Design review: an 89-residue minibinder against an HTH arsR-type domain-containing protein

The target is the HTH arsR-type domain-containing protein from the Terrabacteria group, and the sequence used may be one domain of it.

Target sequence: MAEENATSQPTHAVCESDGMPEEELLYDLADLFKVFSDTTRIKILYALMSDELSVNDLAEAIGTSQSAVSHQLRILKQSHLVKFRRDGRNIHYSLADDHVLTILDQGLTHICE
Starting binder, the initial parent sequence: MKLSKRQQLRVMAKLDRSEMKEAMQAMLAVWREQQAVLAALGPGNEEERAAVKAEYKGRIKAAMQRALLRIYRRMRRTGRIHAGLSAQQ

Predicted structure:
Amino acid sequence: MAEENATSQPTHAVCESDGMPEEELLYDLADLFKVFSDTTRIKILYALMSDELSVNDLAEAIGTSQSAVSHQLRILKQSHLVKFRRDGRNIHYSLADDHVLTILDQGLTHICE
Amino acid sequence: MKLSKRQQLRVMAKLDRSEMKEAMQAMLAVWREQQAVLAALGPGNEEERAAVKAEYKGRIKAAMQRALLRIYRRMRRTGRIHAGLSAQQ
């Protein structure tokens, strides 16, 4: 009887066997999707798909202020969706890795089905 | 014809929802082609996979540039953008 309760082991790593992720990992996953739930952040990600861009370039491309773009980039950076490099006084942003486009493509595929 | 980087940014700022979808789908079509090539290579061919990714990064950029040029031309025909457009527009 007590053995049934132990088989739902939320402390196991998500990569271990096919076990259900811990509840804490589900909250982290939900938080990641909240980052994608903003049109301005989605536009930033797609603008970076084609080129590495500065804050000034992004503000121009999105049609908003540099402060608004900087705020969104901080959120994206904290979620590991974008990265940057310094070139003197300039900072250039790009997509963090290939997974960003995979997520966006899957989302669009589902919506358009 | 070819848009400068500054012209591309200005076109991007003026995209409506349909035009944004058009530009996004143009890039994603090329990205999906990349994924098919990578799938055919299989895992474990890291140097060859990296070369494919590098080539397709340029092709994705080119796809965006072509989409923005098509959209720019429509904007010109419909008066939504103009060379030397005044600030009050």

Every structure and every change in binding described here comes from a structure prediction model's confidence in the interface; nothing was measured in the lab.

The first mutant carries K53R, in helix 3 of the binder, where Lys53 forms a salt bridge with the target's Asp98. Here's what K53R is predicted to do to this binder: it keeps affinity about unchanged, and the parent sequence stays. Arg53 makes the same salt bridge, as expected when one positive side chain replaces another. Elsewhere, the binder's Arg6 loses its salt bridge with the target's Glu60.

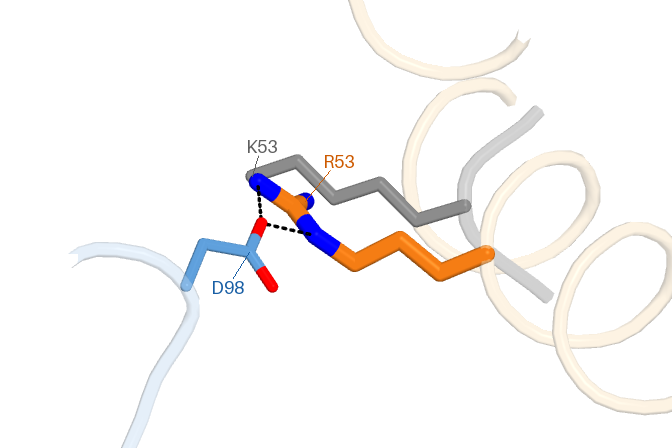
K53R beside the target's Asp98, with the old side chain in gray, the new one in orange and the target in blue. Each close-up shows one of several predicted models, with close polar atoms joined by dashes; the description keeps to bonds found in a majority of the models.

The next mutant combines L9V and M12F in helix 1 with L28M in helix 2. Leu9 packs against the target's Asp57, Glu60 and Ala61, Met12 against Ala47 and Ala61, and Leu28 against Tyr46, Met49 and Asp105. With these three substitutions, the binder is predicted to bind the target worse, so the parent sequence stays. Val9 keeps its contacts and Phe12 adds Tyr46, but Met28 keeps only Asp105, and the backbone hydrogen bond between the binder's Ala13 and the target's Ala61 disappears. These losses may matter, though the mutant can't say which substitution is responsible.

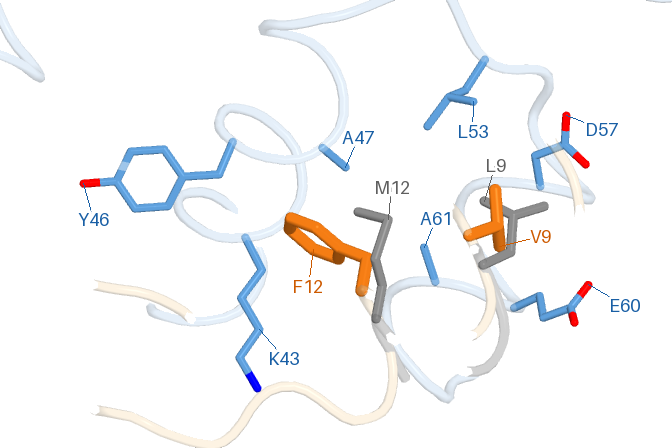
L9V and M12F near the target's Tyr46, Ala47, Asp57, Glu60 and Ala61.

W31I replaces a helix 2 tryptophan that packs on the target's Leu101, Thr102 and Asp105. Predicted affinity following W31I, with the parent sequence as reference, decreases, and the substitution is dropped. Ile31 only grazes the target's Met49 and Leu101. The likely reason is size: isoleucine is smaller than tryptophan and has no aromatic ring to cover this surface.

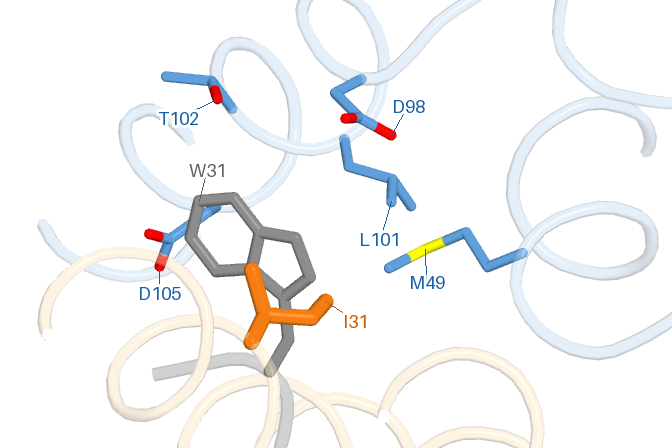
W31I near the target's Leu101, Thr102 and Asp105.

A23S changes a helix 2 alanine that has no lasting contact with the target. Here's what A23S is predicted to do to this binder: it raises affinity, and the mutant becomes the parent sequence. Ser23 packs on the target's Tyr46 and hydrogen-bonds to it, while the binder's Lys21 now packs on Cys112. The added hydroxyl probably helps by giving Tyr46 a polar partner.

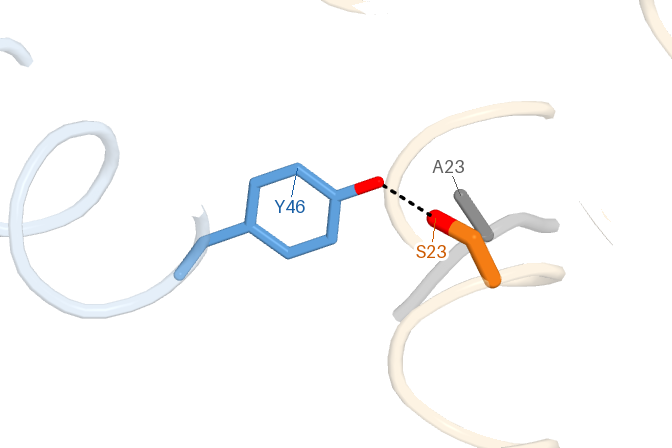
A23S beside the target's Tyr46.

The following mutant makes two substitutions in helix 2, M20F and W31F. Met20 packs on the target's Lys43 and Tyr46, and Trp31 on Leu101, Thr102 and Asp105. With both made, the binder is predicted to bind the target better, and both are carried forward. Phe20 adds Ile42 to its contacts. Phe31 gives up Asp105 but reaches Asp98, and the binder's Gln34 now hydrogen-bonds to Asp98. Two flat aromatic rings seem to suit these patches, but the gain belongs to the pair.

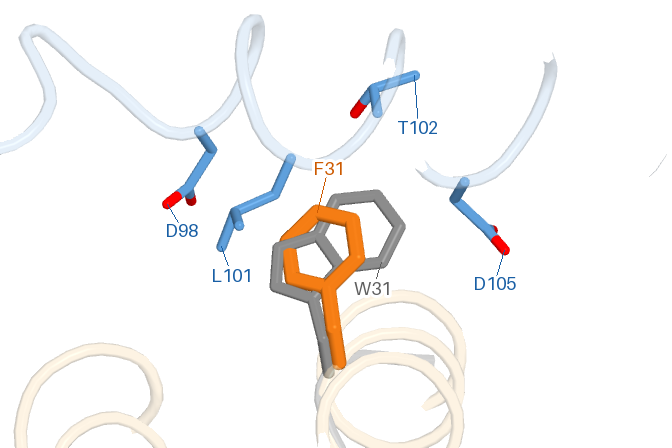
W31F near the target's Asp98, Leu101, Thr102 and Asp105.

M12L, Q34N and M64F come together in helices 1, 2 and 3. Met12 packs on the target's Tyr46, Ala47 and Ala61, Gln34 hydrogen-bonds to Asp98, and Met64 packs on Tyr46 and Ser50. Predicted affinity following these substitutions, with the parent sequence as reference, decreases sharply, and none is kept. Leu12 loses Ala47, Asn34 loses the target altogether, and Phe64 holds the same neighbors as before. Asparagine's shorter side chain may not reach Asp98, but the three effects can't be separated.

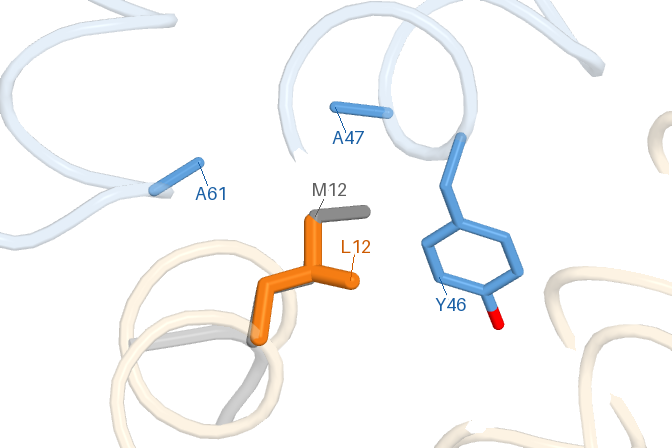
M12L near the target's Tyr46, Ala47 and Ala61.

R73L sits in helix 3, where Arg73 has no lasting contact with the target. Here's what R73L is predicted to do to this binder: it leaves affinity about the same, and the parent sequence stays. Leu73 doesn't touch the target either, which probably explains the small effect. The shifts elsewhere are minor: the binder's Met24 gains the target's Leu104, and Phe20 loses Ile42.

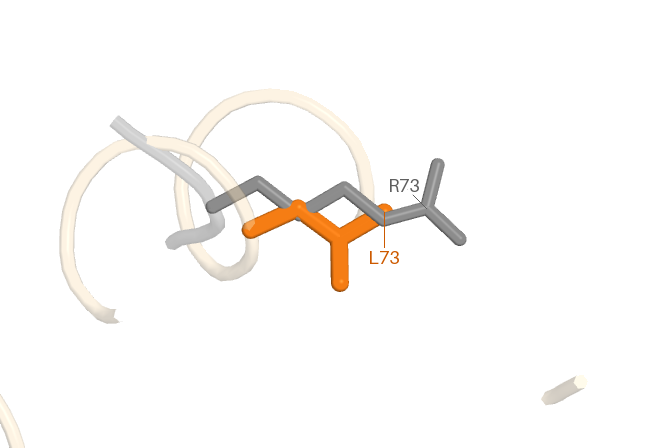
R73L in helix 3, with no target residue close enough to be drawn.

L9M in helix 1, L15F in the loop after it and Q25M in helix 2 form the next mutant. Leu9 packs on the target's Asp57, Glu60 and Ala61, Leu15 on Tyr46, and Gln25 on Leu108. If all three are made, the binder is predicted to bind the target far worse, so they are set aside. Yet each new side chain touches the same target residues as the old one. The contacts don't explain the drop.

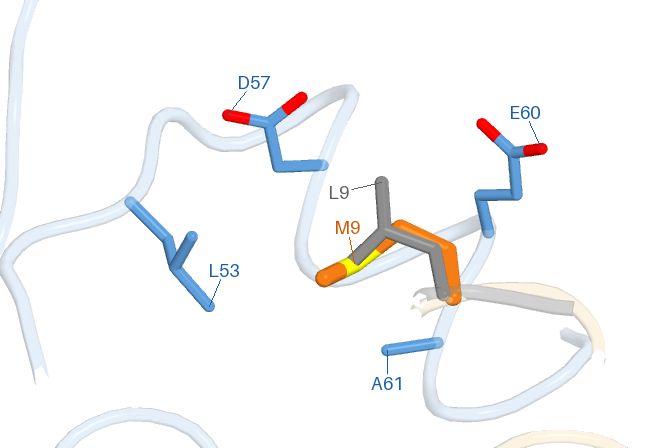
L9M near the target's Leu53, Asp57, Glu60 and Ala61.

L28D alters the middle of helix 2, where Leu28 packs on the target's Met49 and Asp105. Predicted affinity following L28D, with the parent sequence as reference, falls steeply, and the parent sequence stays. Asp28 loses Met49 and sits close to Asp105. Two negative charges side by side should repel, which is the likely cause. The binder's Arg32 also stops packing on Asp105.

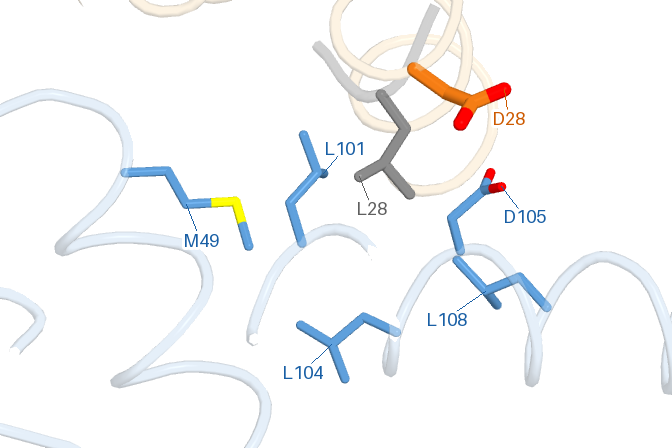
L28D near the target's Met49, Leu101 and Asp105.

M12E returns to helix 1, where Met12 packs on the target's Tyr46, Ala47 and Ala61. Here's what M12E is predicted to do to this binder: it lowers affinity severely, and it isn't adopted. The model can't place this mutant reliably, so there are no new contacts to read. A charged side chain is probably a poor replacement for an uncharged one packed on this surface.

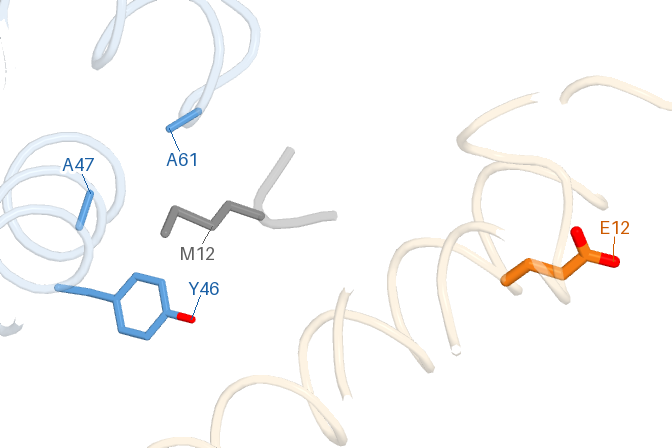
M12E laid onto the earlier design's pose, near the target's Tyr46, Ala47 and Ala61.

L9T changes Leu9, which packs on the target's Asp57, Glu60 and Ala61. With L9T, the binder is predicted to bind the target much worse, and the parent sequence stays. Thr9 keeps Glu60 and Ala61 but loses Asp57. Threonine is smaller and more polar than leucine, so it probably covers this patch less well.

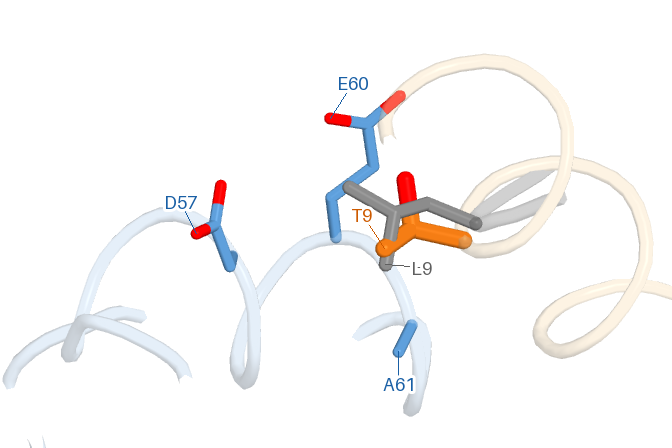
L9T near the target's Asp57, Glu60 and Ala61.

M64L and L68D are neighbors in helix 3. Met64 packs on the target's Tyr46 and Ser50, while Leu68 lies at the margin of Tyr46. Predicted affinity following the two substitutions, with the parent sequence as reference, decreases greatly, and both are dropped. Leu64 keeps both contacts and Asp68 stays marginal. Farther away, the binder's Phe31 and Gln34 both lose Asp98. The new negative charge may be unwelcome, but the mutant doesn't isolate it.

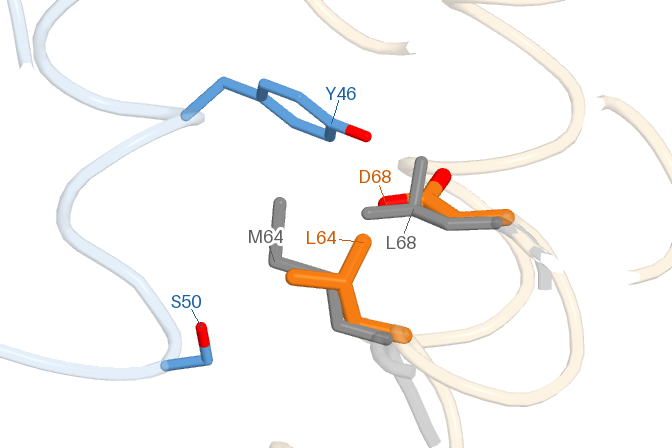
M64L and L68D near the target's Tyr46 and Ser50.

L28Y tests a larger side chain in place of Leu28, which packs on the target's Met49 and Asp105. Here's what L28Y is predicted to do to this binder: it lowers affinity by a wide margin, and the parent sequence stays. Tyr28 actually gains contacts, packing on Leu101 and Leu104 as well and hydrogen-bonding to the backbone of Leu101. Meanwhile the binder's Phe31 and Gln34 lose Asp98. The extra bulk may disturb these neighbors at a cost greater than its own gains.

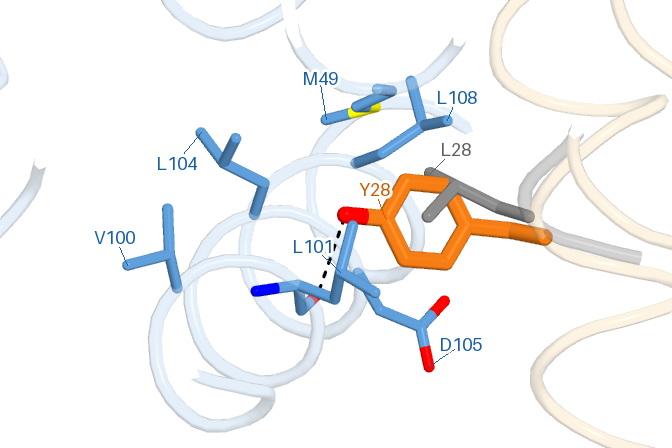
L28Y near the target's Met49, Leu101, Leu104 and Asp105.

A13R, F20Y and K53R fall in helices 1, 2 and 3. The backbone of Ala13 hydrogen-bonds with that of the target's Ala61, Phe20 packs on Ile42, Lys43 and Tyr46, and Lys53 is now only at the edge of Asp98. With all three made, the binder is predicted to bind the target better, and the mutant becomes the parent sequence. Arg13 keeps the backbone bond and adds packing on Gly63, Tyr20 keeps Lys43 and Tyr46, and Arg53 forms a salt bridge with Asp98. That charge pairing may contribute, but the gain can't be divided among the three.

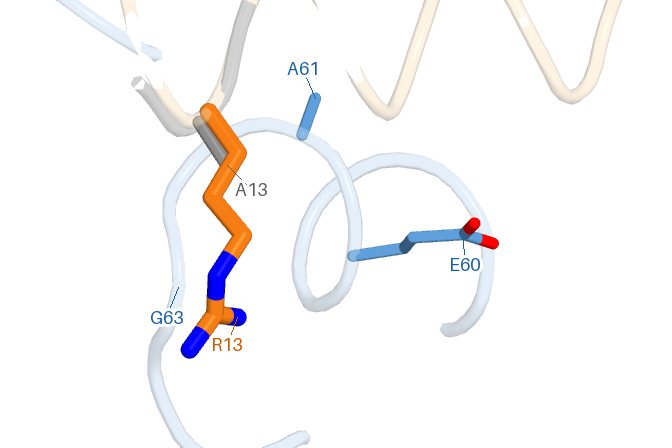
A13R near the target's Glu60, Ala61 and Gly63.

Y20F and S23A each remove a hydroxyl from helix 2. Tyr20 packs on the target's Lys43 and Tyr46, and Ser23 packs on Tyr46 and hydrogen-bonds to it. Predicted affinity following the pair, with the parent sequence as reference, drops heavily, and neither is kept. Phe20 touches only Tyr46, Ala23 has no hydrogen bond to offer, and the binder's Met12 loses Tyr46. Lost polarity around Tyr46 is a plausible cause, shared between the two.

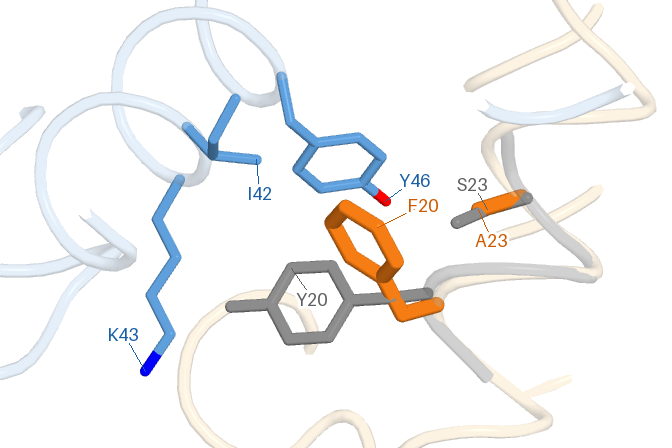
Y20F and S23A near the target's Ile42, Lys43 and Tyr46.

R6Y and R13K in helix 1 join F31I in helix 2. Arg6 is marginal at the target's Glu60, Arg13 packs on Gly63 and bonds through its backbone to Ala61, and Phe31 packs on Asp98, Leu101 and Thr102. Here's what the trio is predicted to do to this binder: it lowers affinity drastically, and the parent sequence stays. Tyr6 remains marginal and Lys13 keeps its contacts, while Ile31 barely reaches Leu101. The lost aromatic ring is the likeliest contributor, though not an isolated one.

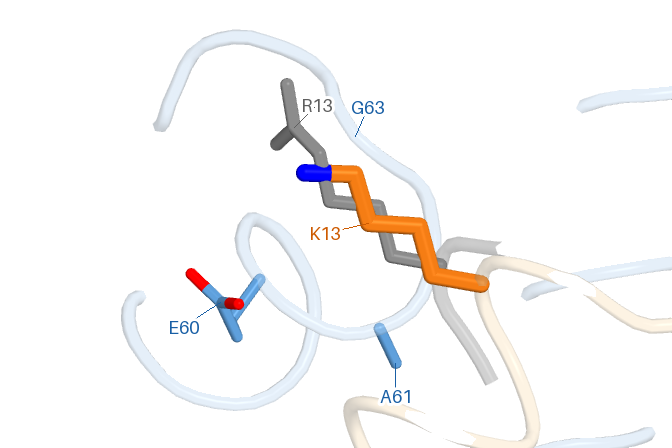
R13K near the target's Glu60, Ala61 and Gly63.

S23A, L28S and F31Y all lie in helix 2. Ser23 hydrogen-bonds to the target's Tyr46, Leu28 packs on Met49 and Asp105, and Phe31 packs on Asp98, Leu101 and Thr102. With these substitutions, the binder is predicted to bind the target far less well, and none is adopted. Ala23 loses Tyr46 and Ser28 loses Met49, though it hydrogen-bonds to Asp105. Tyr31 keeps its packing and adds a hydrogen bond to Thr102. The smaller side chains at 23 and 28 may leave the surface poorly covered, but the mutant doesn't separate them from F31Y.

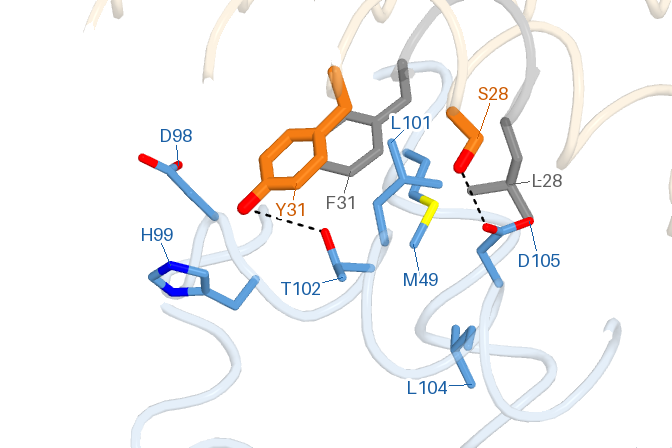
F31Y and L28S near the target's Met49, Asp98, Leu101, Thr102 and Asp105.

F31V and L38K are also in helix 2. Phe31 packs on the target's Asp98, Leu101 and Thr102, and Leu38 lies at the edge of Asp98. Predicted affinity following both, with the parent sequence as reference, decreases profoundly, and the parent sequence stays. Val31 keeps only Leu101. Lys38 forms a salt bridge with Asp98, but the binder's Arg53 loses its own. The smaller, non-aromatic valine probably contributes, with the share of L38K unknown.

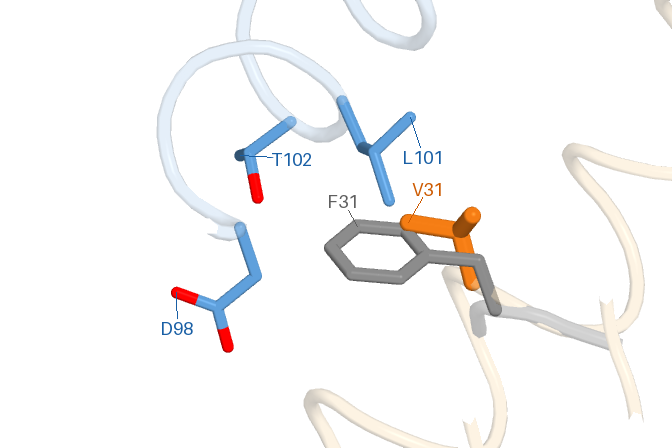
F31V near the target's Asp98, Leu101 and Thr102.

The best design overall is therefore the parent sequence that includes A13R, F20Y and K53R. It differs from the starting binder by A13R, M20Y, A23S, W31F and K53R, and is predicted to bind far better, with a confidently modelled interface.

Final binder: MKLSKRQQLRVMRKLDRSEYKESMQAMLAVFREQQAVLAALGPGNEEERAAVRAEYKGRIKAAMQRALLRIYRRMRRTGRIHAGLSAQQ

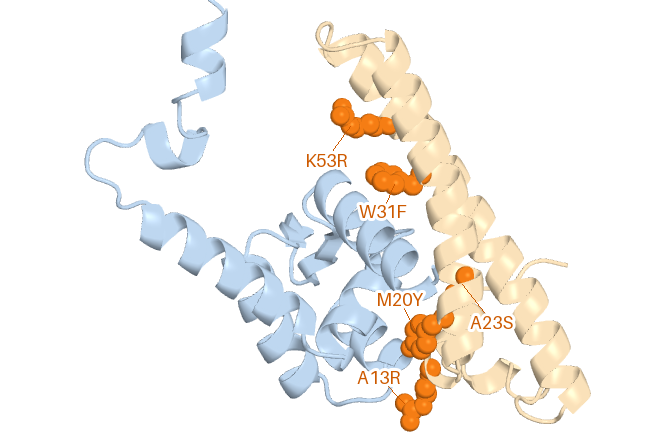
The final complex, with the target in pale blue, the binder in pale orange and the side chains that differ from the start as orange spheres.

For this target, the predictions favor a binder whose helix 2 carries much of the interface, supported by helices 1 and 3. Position 31 wants an aromatic side chain over the target's Leu101 and Thr102: phenylalanine is in the best design, and every mutant with isoleucine or valine there fares worse, although only W31I was tested alone. Position 28 wants leucine, since aspartate and tyrosine each fail on their own. Position 23 favors serine, whose hydrogen bond to Tyr46 comes with a predicted gain when tested alone. Tyrosine at 20 sits in the best design, but its own contribution is unresolved. In helix 1, leucine at 9 is preferred to threonine, and methionine at 12 to glutamate; the other replacements there were tested only in combination. Arginine at 53 suits the negative charge of Asp98, though lysine did about as well in the starting design, and glutamine at 34 can hydrogen-bond to the same residue. Position 73 makes no contact and tolerates change. What to avoid is a negative charge facing Asp105, a charged side chain at position 12, and small side chains where a broad one covers the surface. Added contacts alone are no guarantee, as L28Y shows.